# Minibinder edits against lysozyme

The target is lysozyme.

Target sequence: MTSIVNLIELEEGWREKPYFCTEGYPTIGFGFKIGPKGAPLSNYQFKISKAVGAVWLNELVDEFVKDMEKYQHIADALKACNDARKAVLISMAYQMGVDGLAAFKNTLRAVSESRWADAKSGMLNSKWAKQTPERANRHANQMLTGEWDKVYL

Starting binder sequence: KKKKKKKKDDDDDEEKFFFDFDDDDDEIIEMARKIIRRVIRKLRRLYKNFKKKSKKAGGKEKREVFREYIREHIQLIQDFIQELSELLQ

Predicted complex (target, then binder):
Amino acid sequence: MTSIVNLIELEEGWREKPYFCTEGYPTIGFGFKIGPKGAPLSNYQFKISKAVGAVWLNELVDEFVKDMEKYQHIADALKACNDARKAVLISMAYQMGVDGLAAFKNTLRAVSESRWADAKSGMLNSKWAKQTPERANRHANQMLTGEWDKVYL
Amino acid sequence: KKKKKKKKDDDDDEEKFFFDFDDDDDEIIEMARKIIRRVIRKLRRLYKNFKKKSKKAGGKEKREVFREYIREHIQLIQDFIQELSELLQ
């Protein structure tokens, strides 16, 4: 729990008040999208404490995991993962959606078969890695080693 | 580890306690969890319904379906904020 929150905080940031994410969605907290793209922030005049944000994040993670497990190939991959590797998959689903993660079929198969070097290669050979290369590299190395990147500790 | 120490006097403890609430707050945290869980489910259902309506709609109708979705989304968030604020204050 705490390590996944640290990971998401580093990757998504923390803001107590509404803002636009880089894709133009009204957002708050640890990257919680609260409205459709381009909706005026004046619609969302409030703030949250980090304690509330942590509760919110944990509930979102629980829902993402349930959705992830509906895809058999993601469920199989999760079974092969320790906590650090699970957090990588959860973080990817958090960023791109569960359907987006589900499209990494060869990568997820490599994960399910504990072929960590192949999993790293699949992650880095993606549009996602081109769009967010530093995040993708941190996650790919964590997938390879099964150890938390020090920046999340 | 010291990056998260703003909430505490020292930075060497069990260090990553988001459950650094005192014991009297356990009931409040559980109530907050229930409120948050409910709004997440409602927002997911609202989005699914919007996608169905939008797929069936053509032209001008798509715009009206989108406006309805935005209005309902804002209302759900505002109700959620009110509910959560009342709990935590």
């Amino acid at each position: 729990m705490t390590s996944i929150v640290n990971l998401i905080e580093l990757e998504e940031g923390w803001r107590e008040k509404p803002y636009f994410c880089t894709e133009g969605y009204p957002t708050i907290g640890f990257g919680f999208k609260i409205g459709p793209k381009g909706a005026p922030l004046s619609n969302y005049q409030f703030k949250i404490s980090k304690a509330v944000g942590a509760v919110w994040l944990n509930e979102l993670v629980d829902e993402f995991v349930k959705d992830m497990e509906k895809y058999q190939h993601i469920a199989d991959a999760l079974k092969a993962c320790n906590d650090a590797r699970k957090a990588v998959l959860i973080s990817m689903a958090y960023q791109m959606g569960v359907d987006g993660l589900a499209a990494f079929k060869n990568t997820l198969r490599a994960v399910s078969e504990s072929r960590w070097a192949d999993a790293k290669s699949g992650m880095l050979n993606s549009k996602w890695a081109k769009q967010t290369p530093e995040r993708a590299n941190r996650h790919a190395n964590q997938m390879l080693t099964g150890e938390w990147d020090k920046v999340y500790l | 580890k010291k990056k998260k120490k703003k909430k505490k006097d020292d930075d060497d403890d069990e260090e990553k306690f988001f459950f650094d609430f005192d014991d009297d707050d356990d009931e409040i945290i559980e109530m907050a969890r229930k409120i948050i869980r409910r709004v997440i489910r409602k927002l997911r259902r609202l989005y699914k319904n919007f996608k169905k309506k939008s797929k069936k709609a053509g032209g001008k109708e798509k715009r009206e379906v989108f406006r309805e979705y935005i209005r309902e989304h804002i209302q759900l968030i505002q109700d959620f904020i009110q509910e959560l604020s009342e709990l935590l204050q």

All structures and effects described here are computed, not measured, and real binding may differ.

1. The first variant is F18P/R33I, both in binder helix 1. F18 has no steady target contact, while R33 packs against target V55 and E59 and forms a salt bridge with the latter. The variant ranks worse than the starting design, which is kept. No reliable pose emerges. Isoleucine cannot form the salt bridge and proline tends to break helices, so either edit could be responsible.

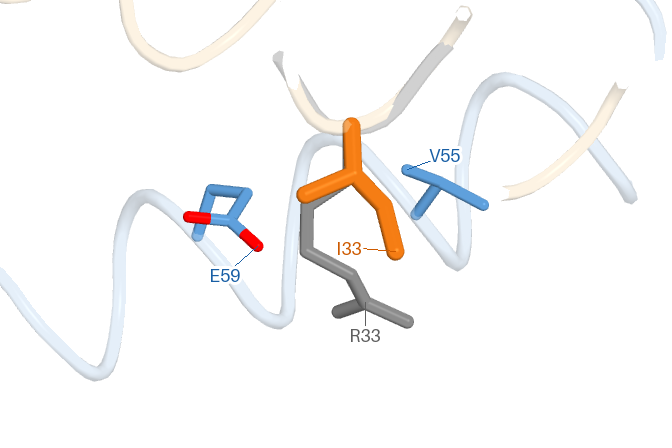
R33I beside target V55 and E59, with the old side chain gray, the new one orange and target residues blue. The close-ups each come from a single predicted structure, whose polar contacts are dashed; a bond that most other predictions lack is treated as absent in the text.

2. I70V/L84S shortens two side chains in helix 2, where I70 rests on target P36 and L84 on target V52. The calculation disfavors the pair, and the starting design stays. Again the pose is uncertain, although less hydrophobic packing is a plausible cause.

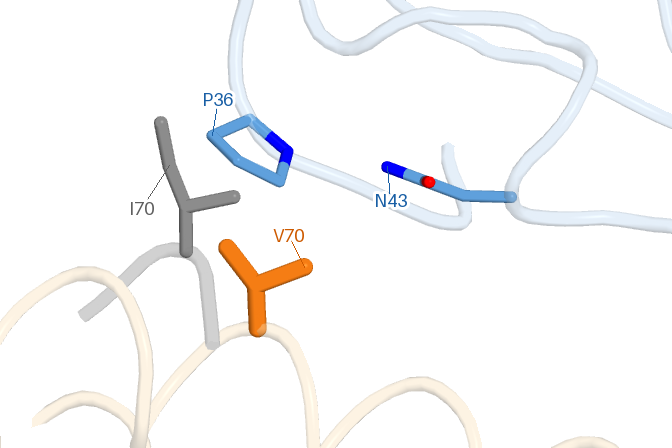
I70V with target P36 and N43.

3. H73N/I74A alters helix 2 where it meets a target loop. H73 hydrogen-bonds to the backbone of target I34 and packs against I34 and G35; I74 lies on target N43 and Y44. The result is a large predicted gain, making this the best design so far. N73 keeps the backbone bond and adds one to target Y44, while A74 retains its predecessor's partners. In the shifted pose, binder R33 also pairs with target D62 and binder I70 reaches target A39 and N43, though binder I40 and R44 lose contacts. The smaller side chains may let the helix settle against the loop, but their contributions cannot be separated.

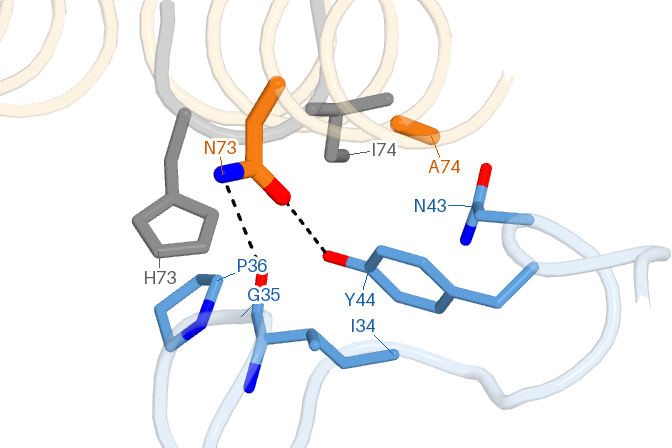
H73N/I74A with target I34, G35, P36, N43 and Y44.

4. F17K/I29V changes helix 1, where F17 only grazes target D83 and I29 has no stable contact. The pair is predicted to be neutral and is not kept. The pose moves, but neither new residue engages the target, which probably explains the unchanged ranking.

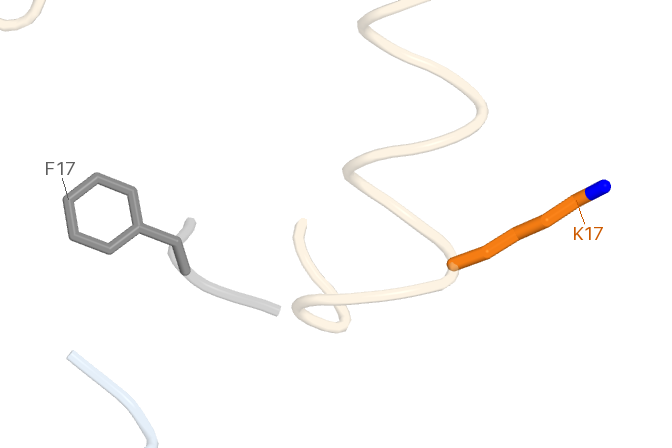
F17K, with the old binder overlaid on the new pose and no target residue near enough to draw.

5. In R33K/S85N, the original R33 forms salt bridges with target E59 and D62, and S85 in helix 2 brushes target V52. This variant ranks worse and is dropped. The pose shifts, with K33 still against E59 but lacking both bridges, and N85 only skimming target K47, S49 and V52. Arginine's longer reach and broad charged group may span the acidic residues better than lysine, though N85 could also contribute.

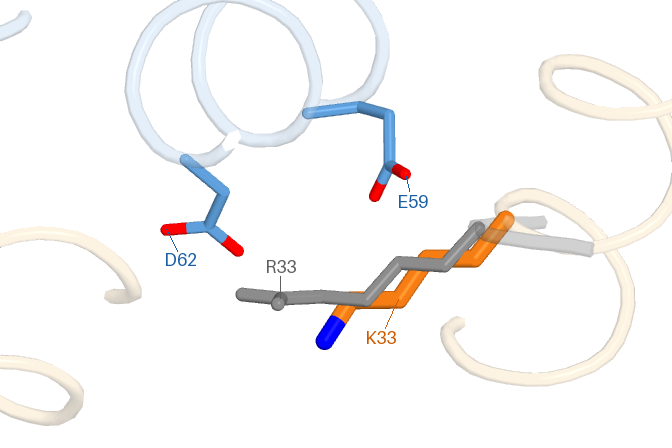
R33K with target E59 and D62.

6. I70Y/N73Y/L84F places aromatic rings along helix 2. Beforehand, I70 contacts target P36, A39 and N43, N73 hydrogen-bonds to target I34 and Y44, and L84 meets target V52. A large predicted loss follows, and the edits are discarded. Y70 packs on target P36, A39 and P40, Y73 on target I34, G35 and P36, and F84 on target V52, V55 and W56. However, the hydrogen bonds at position 73 vanish, as does the bridge from binder R33 to target D62. The added bulk may displace the helix.

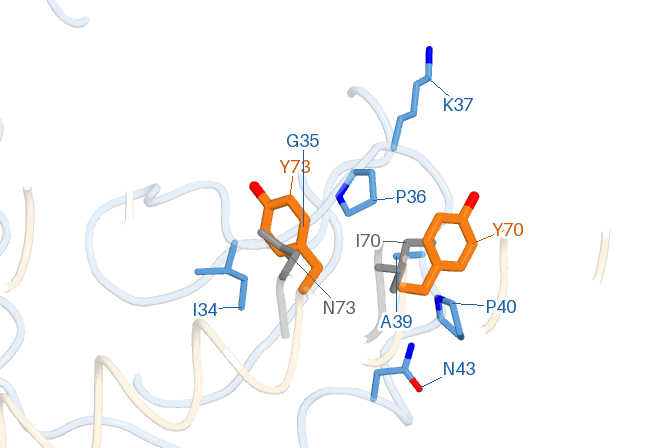
I70Y/N73Y with target I34, G35, P36, K37, A39, P40 and N43.

7. Of the residues replaced in D25T/R71K/Q78N, only Q78 in helix 2 has a steady partner, target F46. The variant ranks better and becomes the best design so far. N78 stays against F46 and adds a hydrogen bond to the backbone of target N43, while T25 and K71 remain unengaged. As the pose adjusts, binder R44 regains a salt bridge with target D67 and binder I77 meets target Y44, while binder I70 and A74 lose some packing. The shorter amide's new bond is a plausible cause, but Q78N is not tested alone.

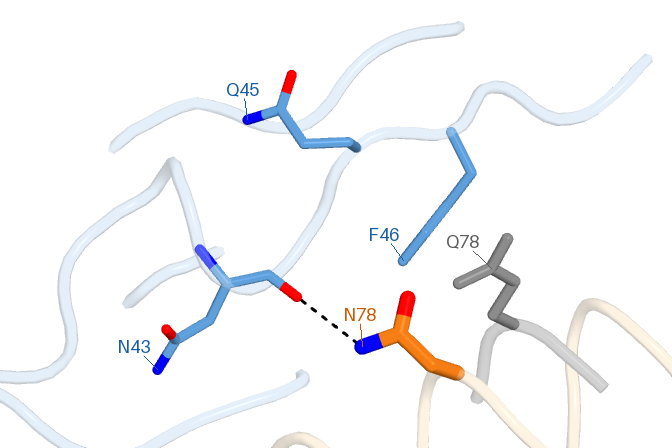
Q78N with target N43, Q45 and F46.

8. R37K/I70R/A74I involves both helices. R37 forms a salt bridge with target E59, I70 touches target A39, and A74 sits against target N43. The calculation strongly disfavors the combination, so it is set aside. K37 loses the bridge and lies near the like charge of target K66, and R70 makes only glancing contacts. I74 packs on target N43 and Y44, but binder N78 loses its hold on target N43 and F46. Charge repulsion and crowding at the loop may both contribute.

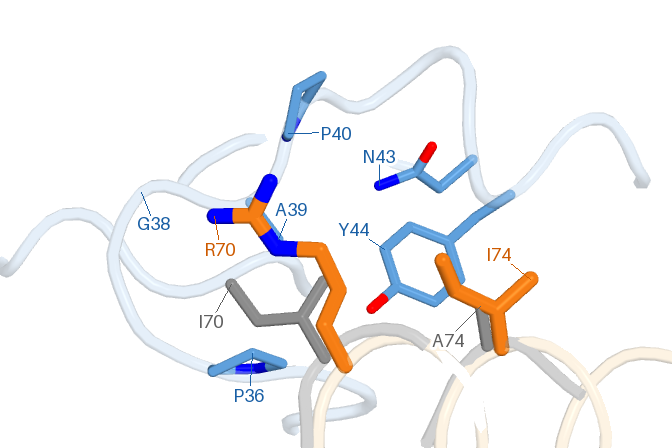
I70R/A74I with target P36, G38, A39, P40, N43 and Y44.

9. K1R/E15S/I36M changes two residues without steady contacts, along with I36, which packs from helix 1 against target V55, W56 and E59. The variant ranks far worse and is not retained. M36 loses V55, while binder I81 and L88 gain packing in the shifted pose; R1 and S15 stay unengaged. Branched isoleucine may fit better than flexible methionine, but the contacts do not explain so large a drop.

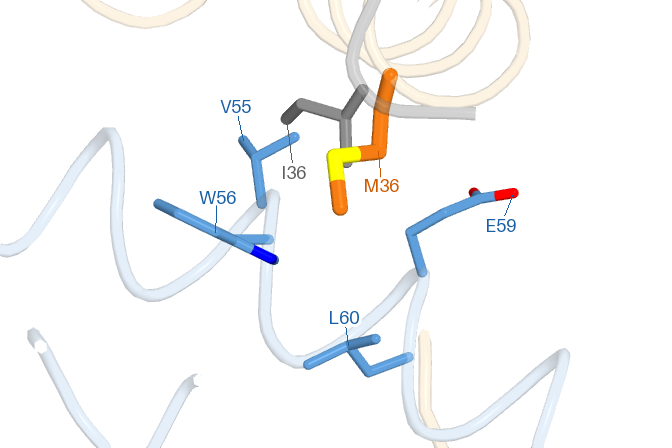
I36M with target V55, W56, E59 and L60.

10. I40R/F66W replaces I40 in helix 1, which lies on target L60, and F66 in helix 2, which lies on target P36. The calculation favors this variant, now the best design so far. R40 keeps L60 and adds packing and a salt bridge with target E63, while W66 stays on P36. Binder I81 gains target I48 and W56, and binder L88 gains target V55, though binder R44 and I70 lose contacts. Arginine probably suits this site because its aliphatic stem covers the leucine while its tip reaches the acid; the larger ring at 66 may also help.

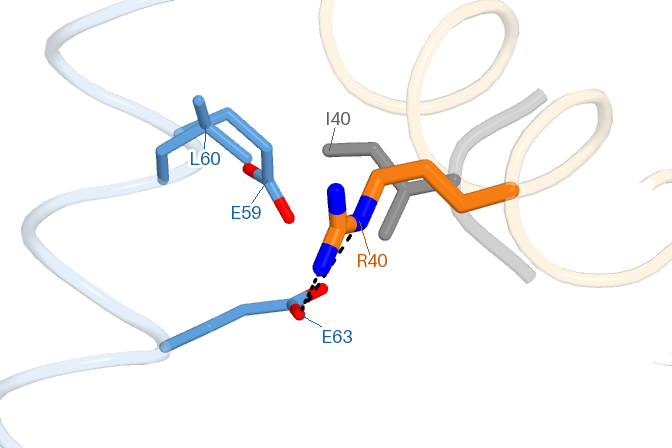
I40R with target E59, L60 and E63.

11. F18M/Q82E edits one residue in each helix, neither in steady contact with the target. The ranking is essentially unchanged, and the edits are not adopted. M18 and E82 likewise find no partner, consistent with positions outside the interface.

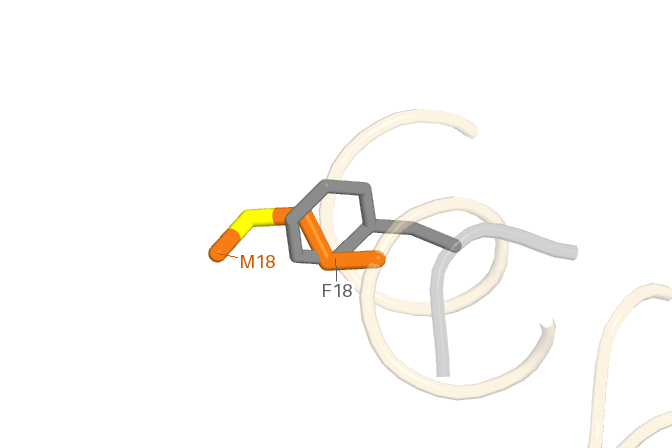
F18M, with the old binder overlaid on the new pose and no target residue in range.

12. Y69H/I77Y/S85N lies in helix 2. Y69 rests on target P36, I77 on target I34, Y44 and F46, and S85 just reaches target V52. The set is predicted to be deleterious and is dropped. H69 only grazes P36, Y77 trades Y44 for target W56, and N85 hydrogen-bonds to the backbone of target K47. That bond, and extra packing by binder I70 and A74, apparently do not offset a poorer fit at 69 or 77.

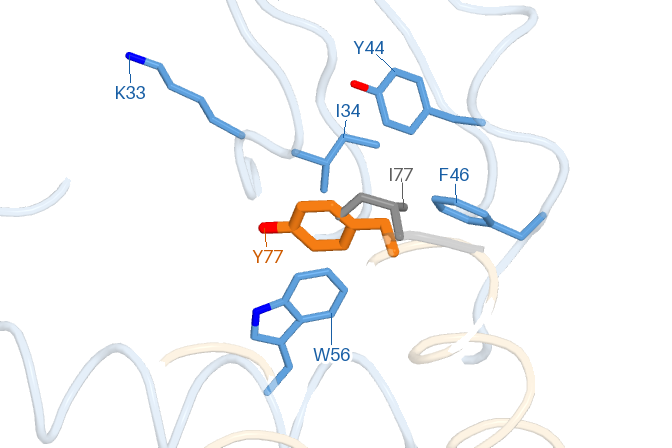
I77Y with target K33, I34, Y44, F46 and W56.

13. I77V/L88H changes I77 again, in its site among target I34, Y44 and F46, together with L88, which covers target V52 and V55. This yields a predicted loss, leaving the best design so far in place. V77 keeps the same partners, but H88 disengages, and binder I81 and L84 lose packing. Although binder R44 gains a bridge to target E63, the more polar histidine probably loosens this hydrophobic end of the interface.

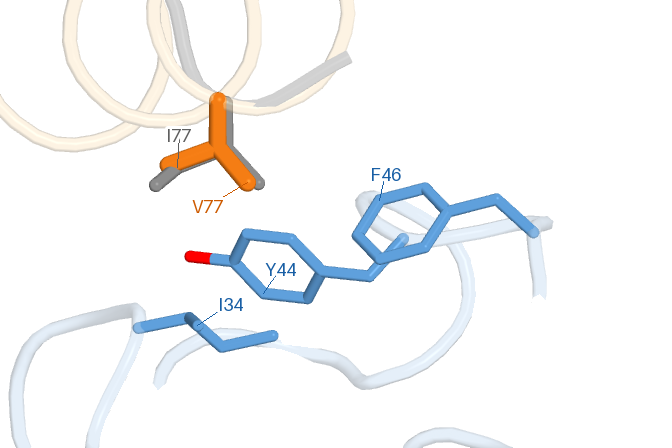
I77V with target I34, Y44 and F46.

14. F18M/S85Q combines an edit at noncontacting F18 with one at S85, on the fringe of target V52. The calculation shows no clear preference, so neither is kept. Q85 packs against target I48 and M18 remains free, suggesting that extra contact at this edge adds little.

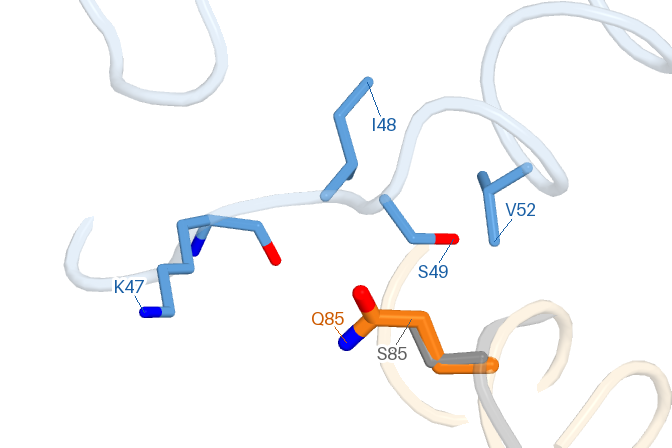
S85Q with target K47, I48, S49 and V52.

15. In I81T/L88Y, the original I81 nestles among target F46, I48 and W56, and L88 contacts target V52 and V55. The variant ranks much worse and is discarded. T81 retains only F46, and Y88 only V52. The pose shifts: binder R44 and I70 gain contacts, but binder R33 loses target D62 and binder N78 loses target N43 and F46. Small, polar threonine probably underfills the hydrophobic site, and tyrosine may fit the valines poorly.

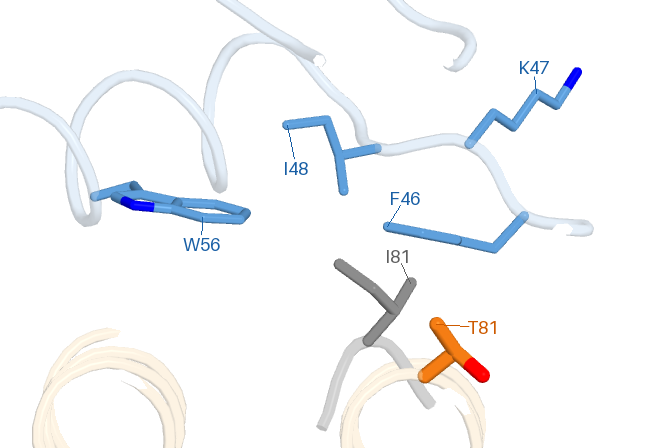
I81T with target F46, K47, I48 and W56.

16. K16F/F18M alters two helix 1 residues that lack stable target contacts. The predicted effect is neutral, and the pair is not carried forward. Neither replacement engages the target, so the chemistry here seems to matter little.

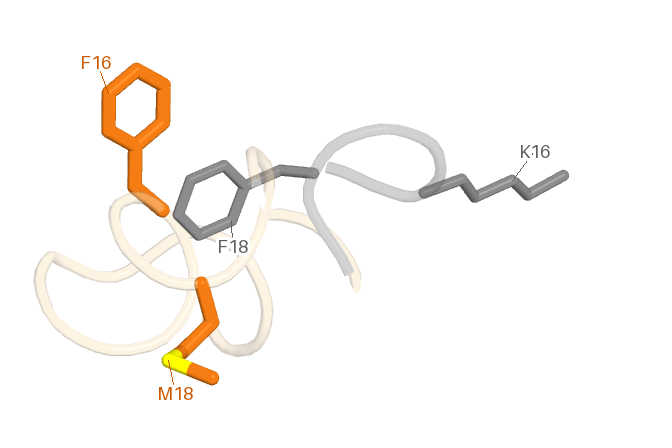
K16F/F18M, with the old binder overlaid on the new pose and no target residue close enough to show.

17. F18M/I70L pairs the same edit at noncontacting F18 with one at I70, which now only brushes target P36, A39, P40 and N43. It ranks about level with the best design so far, which stands. L70 packs against P36 and A39 while M18 stays unengaged, suggesting that either aliphatic isomer serves at 70.

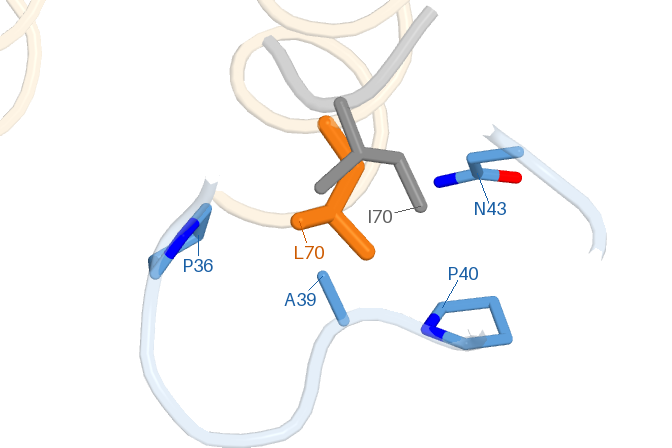
I70L with target P36, A39, P40 and N43.

The best design overall is variant 10, which carries D25T/I40R/F66W/R71K/H73N/I74A/Q78N. It ranks far better than the start, and its interface is predicted with confidence.

Final binder sequence: KKKKKKKKDDDDDEEKFFFDFDDDTDEIIEMARKIIRRVRRKLRRLYKNFKKKSKKAGGKEKREVWREYIKENAQLINDFIQELSELLQ

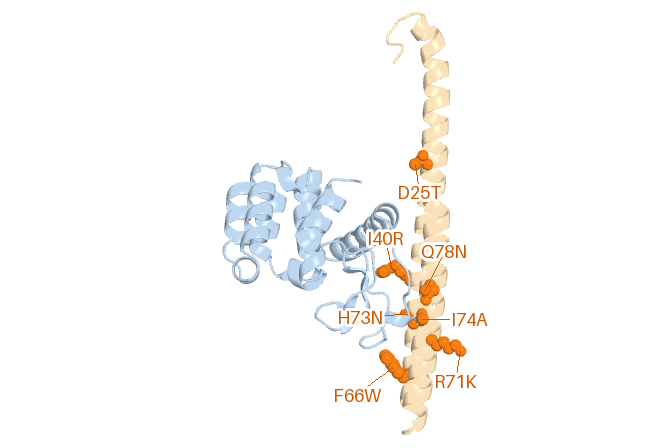
The final complex, with the target pale blue, the binder pale orange and side chains that differ from the start as orange spheres.

Against this target, the predictions favor arginines at binder positions 33, 37 and 40, facing acidic target E59, D62 and E63. They favor aliphatic side chains at binder 36, 77, 81, 84 and 88, with F80, over the hydrophobic surface of target I34, Y44, F46, I48, V52, V55 and W56. Along the target loop, they favor asparagines at binder 73 and 78 for backbone hydrogen bonds, a small residue at 74, and aromatics at 66 and 69 against target P36.

Because every variant combines edits, individual preferences remain inferences. The calculation disfavors variants that replace binder R33 or R37 with lysine, I36 with methionine, add bulk at 73, 74 or 77, or bring polar groups to 81, 84 or 88. The edits tried at binder 16, 17, 18, 29 and 82 offer no predicted benefit.